Side-chain substitutions in a minibinder against a bacterial MarR-type protein

The target is a bacterial HTH marR-type domain-containing protein.

Target sequence: MHAITLPSRRDTHMKNDELVDKARYLFTAGKLIHDRIYEAGSCYFTDQDENKPDVELSLPQKNLMLAVRRLGPVSMSDLASQLGVSPPSASAMVDRLVEKGILTREHSTEDRRKVVVRISDDAMSMMDGIEKNMLGMFIDLVEKIGPETTAKWCQVLMRVESVLKSK

Starting binder sequence: EEEEERRRRRRRKKARLFEFLFVFLKDWFKAQFKLLYELLKSDGDGDDEDVELIAAMYKEFFDEMKDFSKKYIKSLSQ

Predicted complex (target, then binder):
């Protein structure tokens, strides 16, 4: 096969600012695409792994968590409407996620009789920490695979985004 | 003594919360590595060294997240 391919391709480098910008794009765009597929009820996602760890959330629970994270503090009726389920179904799912510590129920600051749901402080802090580690890994990966491969990766994500928007 | 038992329950609960969130966020991260792997493979320009690099970096990420989990859980005891 040929070790005579051009080793100089690995010498092409991006300036640090460009490298970080592309890593942020890959991280942000990839996450937005993934979240949108989940919110759409994910015909595209139901395909794979039968490996179910004890700590894995079900698909409806993931979708509810994503909706709460996107909306911020949200009433139960609004959440049920966003998910297309009955309020009792939404309430039952929220209860399970509150038990796991992912969500919390709070009184609205505008109307203390009204209850809203949000991501708990602990869960938000943990997700931020995990995501910072993931971004750091994306920066390291972009640096090691080089600018040509990185550009191809960005182009694939841009095409996927275009397809999702055109429906 | 009772206070120490309450601290242990809180740590166990937070450790379990971290695992739920890590597994959830890992799914999307794995999807990105799969996409990059398929890009290199379908392009025909990728060589075995690049594919092995991606696989090694995926293993490295998994090990780093396990280490981060251990450090986070340990910090709950302070």
């Amino acid at each position: 096969m040929h070790a005579i391919t051009l080793p100089s391709r690995r010498d092409t480098h991006m300036k640090n600012d460009e490298l970080v910008d592309k890593a942020r794009y890959l991280f942000t765009a990839g996450k937005l695409i993934h979240d949108r597929i989940y919110e759409a009820g994910s015909c595209y996602f139901t395909d794979q792994d039968e490996n179910k760890p004890d700590v894995e959330l079900s698909l409806p629970q993931k979708n509810l968590m994503l909706a709460v994270r996107r909306l911020g503090p949200v009433s139960m009726s609004d959440l049920a409407s966003q998910l297309g389920v009955s309020p009792p179904s939404a309430s039952a799912m929220v209860d399970r996620l509150v038990e796991k510590g992912i969500l919390t129920r709070e009184h609205s600051t505008e109307d203390r009789r009204k209850v809203v749901v949000r991501i708990s402080d602990d869960a938000m802090s943990m997700m931020d920490g995990i995501e910072k580690n993931m971004l750091g890994m994306f920066i390291d990966l972009v640096e090691k695979i080089g600018p040509e491969t990185t550009a191809k990766w960005c182009q694939v994500l841009m095409r996927v985004e275009s397809v999702l928007k055109s429906k | 003594e009772e206070e120490e038992e309450r601290r242990r329950r809180r740590r166990r609960k937070k450790a379990r919360l971290f695992e739920f969130l890590f597994v959830f966020l890992k799914d999307w991260f794995k999807a990105q590595f799969k996409l990059l792997y398929e890009l290199l493979k379908s392009d025909g320009d990728g060589d075995d060294e690049d594919v092995e690099l991606i696989a090694a970096m995926y293993k490295e990420f998994f090990d780093e997240m396990k280490d981060f989990s251990k450090k986070y859980i340990k910090s709950l005891s302070q």

All structures and binding outcomes here are computed predictions, and none has been tested experimentally.

The first trial is L17I + F33P, both in the binder's first helix. Put simply, the pair is predicted to make the binder stick less tightly than the starting design, which remains the template, meaning the best design so far. Binder L17 sits against target G101, I102, D122, A123 and M126, and F33 against target L141. The variant has no reliable pose. Proline disrupts helices and isoleucine branches closer to the backbone than leucine, so either could be responsible.

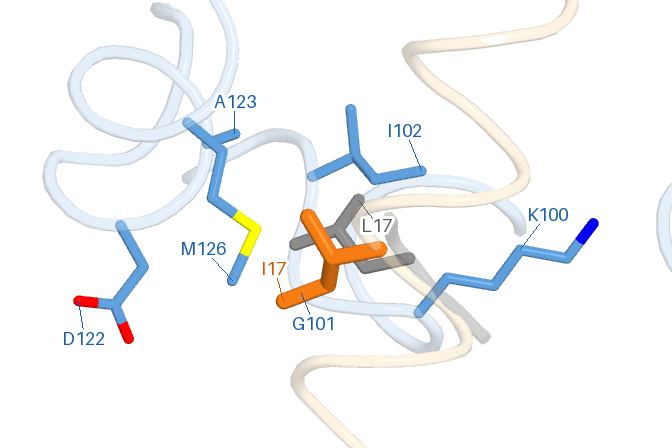
L17I near target I102, D122, A123 and M126, with the old side chain gray, the new one orange and target residues blue. These views use one predicted model apiece and draw its polar contacts as dashes; the description keeps to bonds found in a majority of the models.

Next, D50E in the binder's second helix leaves predicted binding about level with the template. D50 has no steady partner, while the longer glutamate reaches a hydrogen bond with target T149. An exposed hydrogen bond competes with water, which may be why it adds nothing noticeable. D50 stays.

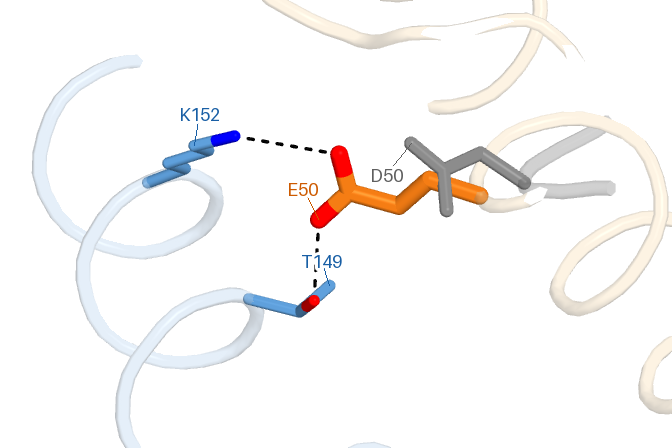
D50E near target T149 and K152, with the old binder laid onto the new pose.

Think of K34I, in the first helix, as a downgrade to predicted binding. Binder K34 only grazes target Q48, yet the isoleucine variant cannot be placed with confidence. So slight a contact does not explain the loss, and the lysine is kept.

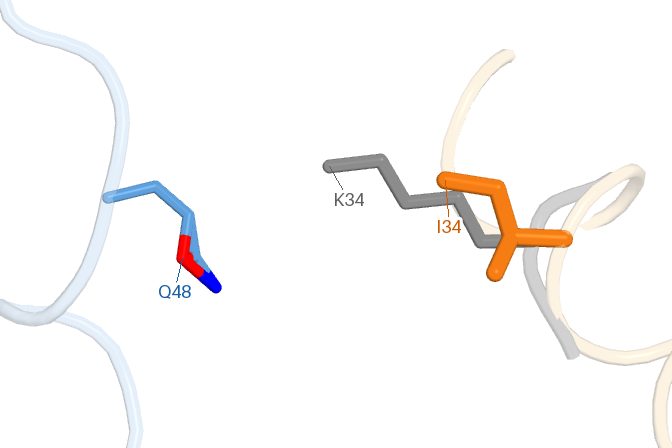
K34I near target Q48, with the variant laid onto the template's pose.

L39N + I54T puts a polar residue into each helix, and the binder is predicted to stick more tightly. Binder L39 lies against target K152, W153 and V156, whereas N39 meets V160. I54 has no steady contact, and T54 just brushes target W153. The pose shifts too, moving binder F20 away from target V55 and K100 and onto hydrophobic M65, L97 and I102. That reseating may be the benefit, though neither substitution can take the credit alone. Both go into the template.

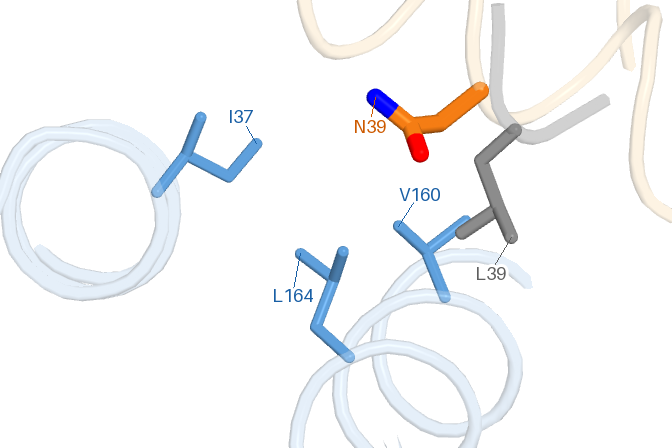
L39N near target I37, V160 and L164, with the old binder laid onto the new pose.

With L17K + Q32R, predicted binding is far down against the new template. Binder L17 rests on target I102, D122, A123 and M126, and Q32 on target G30 and H34. No dependable pose emerges after the change. A charge may be costly in the largely nonpolar site around position 17, even with target D122 nearby, but the bulky arginine could equally be at fault. Both are dropped.

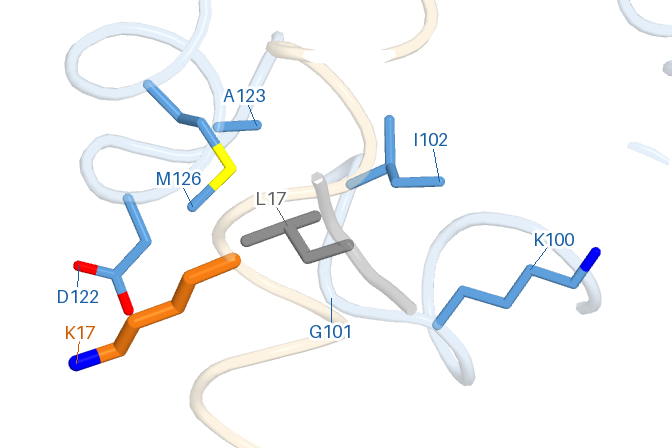
L17K near target I102, D122, A123 and M126, with the variant laid onto the template's pose.

W28F, in the binder's first helix, counts as a large upgrade to predicted binding. The tryptophan contacts target K31, H34, F45 and L66. Phenylalanine keeps H34 and L66 and trades the others for I37 and Y38. The smaller ring, with no polar NH to satisfy, probably settles better among these mostly hydrophobic side chains. Farther along, binder N39 gains target L164 and binder L53 gains target K152. F28 joins the template.

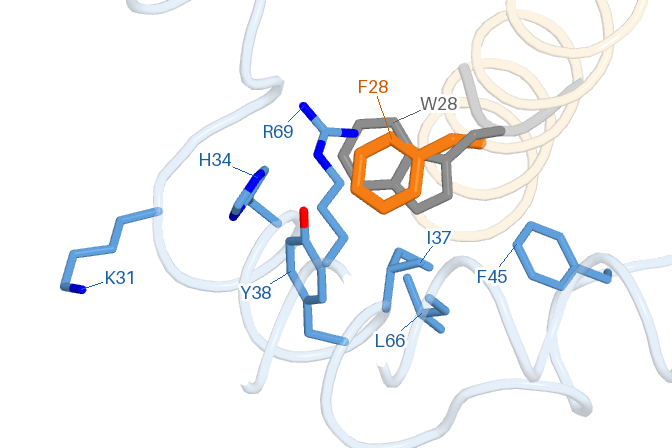
W28F among target K31, H34, I37, Y38, F45 and L66.

In plain terms, L25Y is expected to make the binder hold on much less tightly. Binder L25 nestles against target M127, I130, E131 and M134. Tyrosine keeps these partners and adds hydrogen bonds to target R69 and E131, but the pose moves. Binder F20 loses target L97, F22 loses I130, and V23 loses L57. The larger side chain seems to win its hydrogen bonds at the expense of the surrounding packing, so L25 stays.

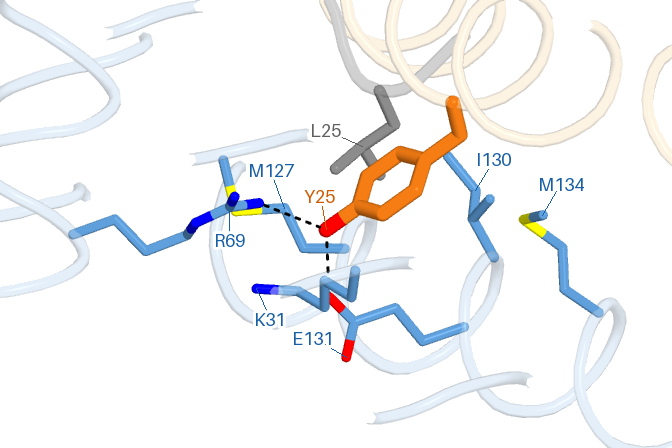
L25Y near target R69, M127, I130, E131 and M134.

Y58W in the second helix sends predicted binding sharply down from the template. Binder Y58 leans on target W153, while the tryptophan finds no steady partner. Other contacts form, including binder F33 with target W153, but F28 loses target I37 and Y38. The bigger ring may not fit here, disturbing packing on the other helix as well. Y58 is retained.

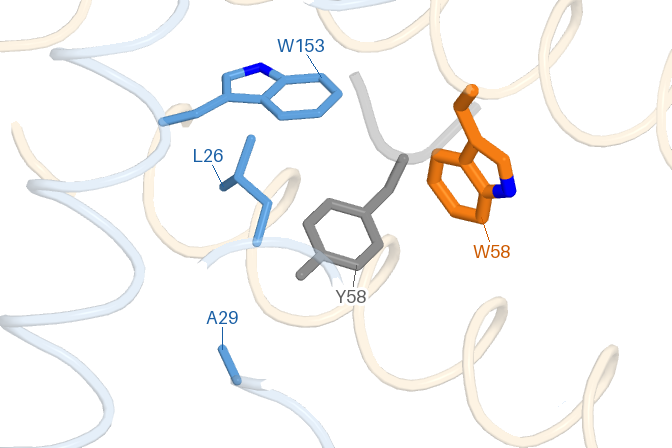
Y58W near target L26, A29 and W153.

Think of L53R, also in the second helix, as a major downgrade to predicted binding. Binder L53 lies against target K152 and W153, and the arginine variant yields no trustworthy pose. A likely reason is that it replaces compact nonpolar packing with a positive charge beside the target's lysine. The template keeps L53.

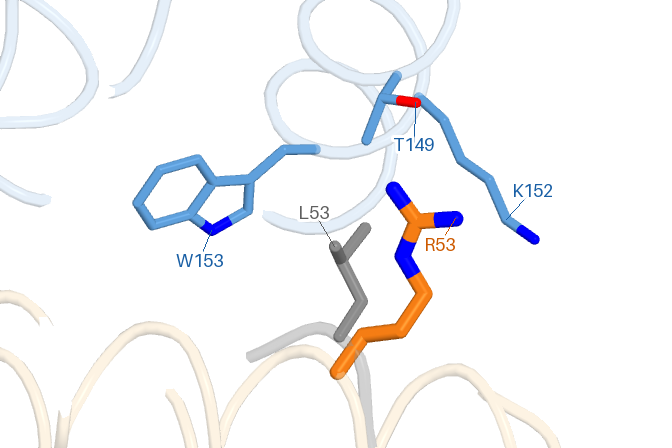
L53R near target T149, K152 and W153, with the variant laid onto the template's pose.

K14E, early in the first helix, is predicted to loosen the binder's grip greatly. Binder K14 touches target M126, and with glutamate the placement becomes uncertain. Lysine's long hydrocarbon stem may suit methionine better, or the charge reversal may matter, but that contact hardly explains so large a loss. K14 remains.

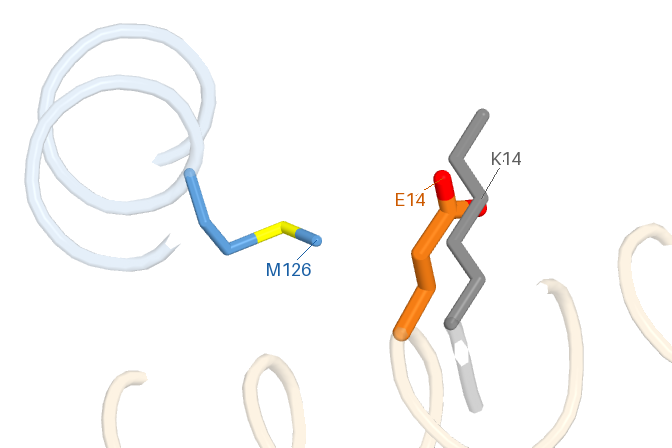
K14E beside target M126.

For F22S, predicted binding falls far below the template. Binder F22, in the first helix, covers target I130, and the serine variant has no convincing pose. A small polar side chain presumably cannot replace the ring's fit against isoleucine. The substitution is discarded.

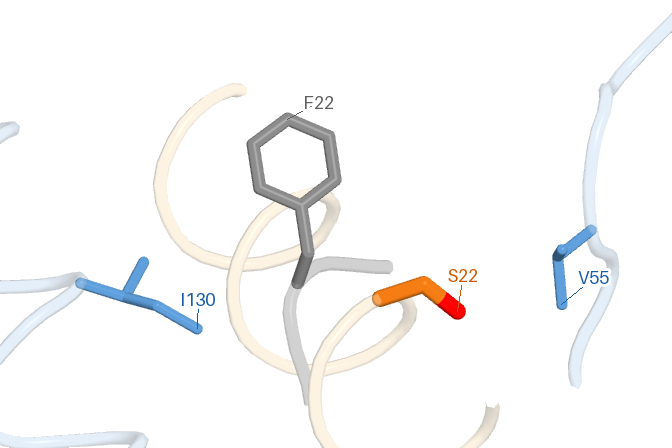
F22S near target V55 and I130, with the variant laid onto the template's pose.

K14E + F68Y amounts to a large downgrade in modelled binding. In the template, binder K14 meets target M126, and F68 in the second helix meets target I130, N133 and M137. The variant cannot be positioned reliably. Since K14E alone already does this, the trial says little about the added hydroxyl at position 68. Neither is kept.

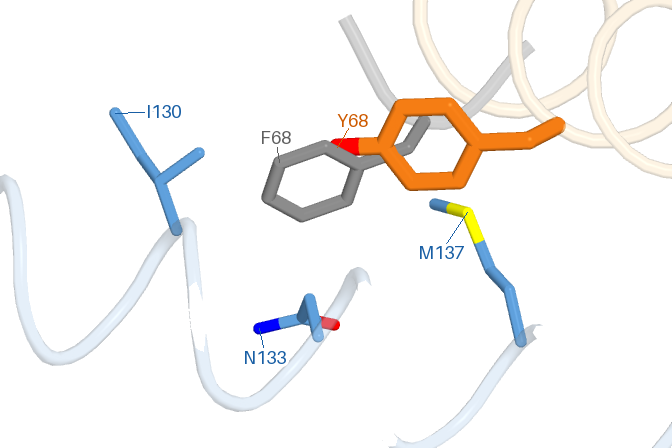
F68Y near target I130, N133 and M137, with the variant laid onto the template's pose.

Put simply, A15I in the first helix is expected to make the binder stick less tightly. Neither side chain makes steady contact with the target. Still, binder F28 loses target I37 and Y38, even as F24 picks up target M127. The effect looks indirect, perhaps because isoleucine suits a helix less well than alanine. A15 stays.

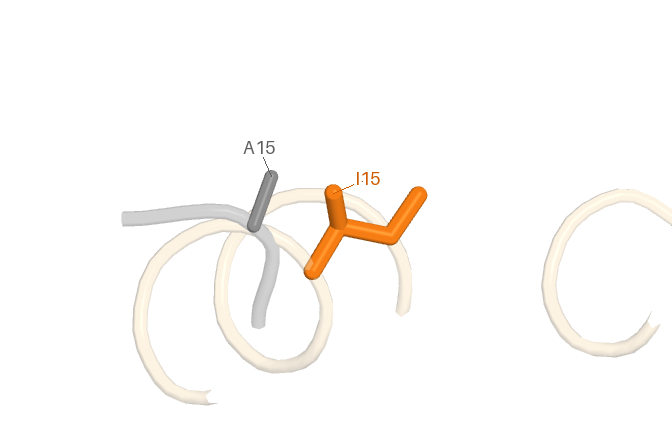
A15I on the binder, with no target residue close enough to be drawn.

F22W takes predicted binding far down relative to the template. The phenylalanine lies on target I130, and tryptophan leaves the pose unresolved. With both serine and tryptophan faring badly, this position appears to need a particular size and shape as well as hydrophobicity. F22 is kept again.

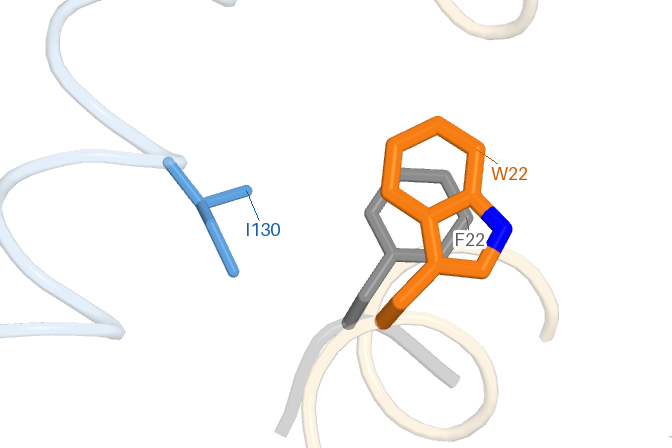
F22W beside target I130.

Think of F20L + L25Y as a downgrade to predicted binding. Binder F20 contacts target L57, M65, L97 and I102, whereas L20 keeps only L57 of these and moves to V55, E56 and K100. Y25 retains leucine's partners and hydrogen-bonds to target E131, but again the pose shifts and binder F22 loses target I130. The loss is milder than with L25Y alone, so the smaller residue at 20 may help accommodate the tyrosine. F20L is not tested by itself, and the template stands.

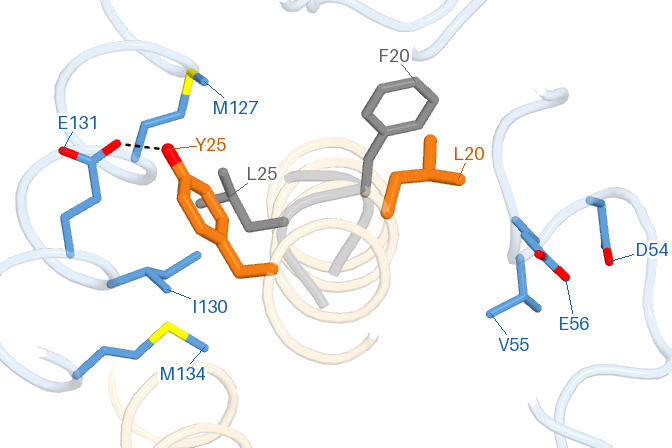
F20L + L25Y near target V55, E56, M127, I130, E131 and M134.

The best design overall is the starting binder with W28F + L39N + I54T. It is predicted to bind far better than the start, with a confidently modelled interface.

Final binder sequence: EEEEERRRRRRRKKARLFEFLFVFLKDFFKAQFKLLYENLKSDGDGDDEDVELTAAMYKEFFDEMKDFSKKYIKSLSQ

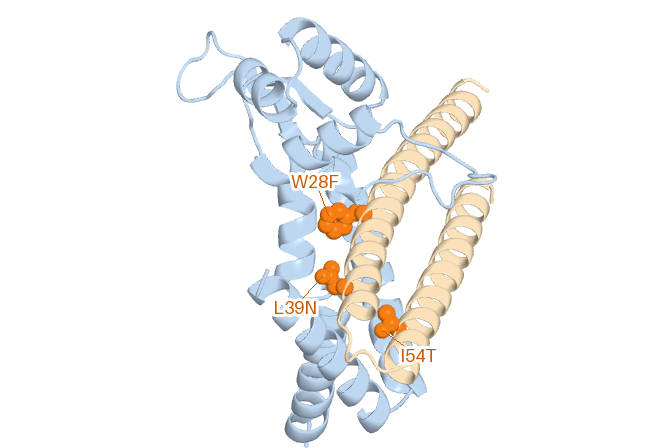
The final complex, with the target pale blue, the binder pale orange and side chains that differ from the start as orange spheres.

For this target, the predictions favor a long, closely fitted hydrophobic face. On the binder's first helix, that means phenylalanine at 28 against target H34, I37, Y38 and L66, leucine at 25 against M127, I130 and M134, and phenylalanine at 22 on I130. Binder L17 and F20 extend this face toward target I102, although neither is tested alone. On the second helix, leucine at 53 and tyrosine at 58 suit the area around target W153.

Polar residues fit at the margins. The predictions favor lysine at binder positions 14 and 34, and N39 and T54 as a pair, with N39 hydrogen-bonding to target K167 in the final model. They disfavor larger rings at binder positions 22, 25, 28 and 58, serine at 22, arginine at 53, glutamate at 14, and isoleucine at 15 or 34. An extra hydrogen bond does not appear to be worth disturbing the hydrophobic packing.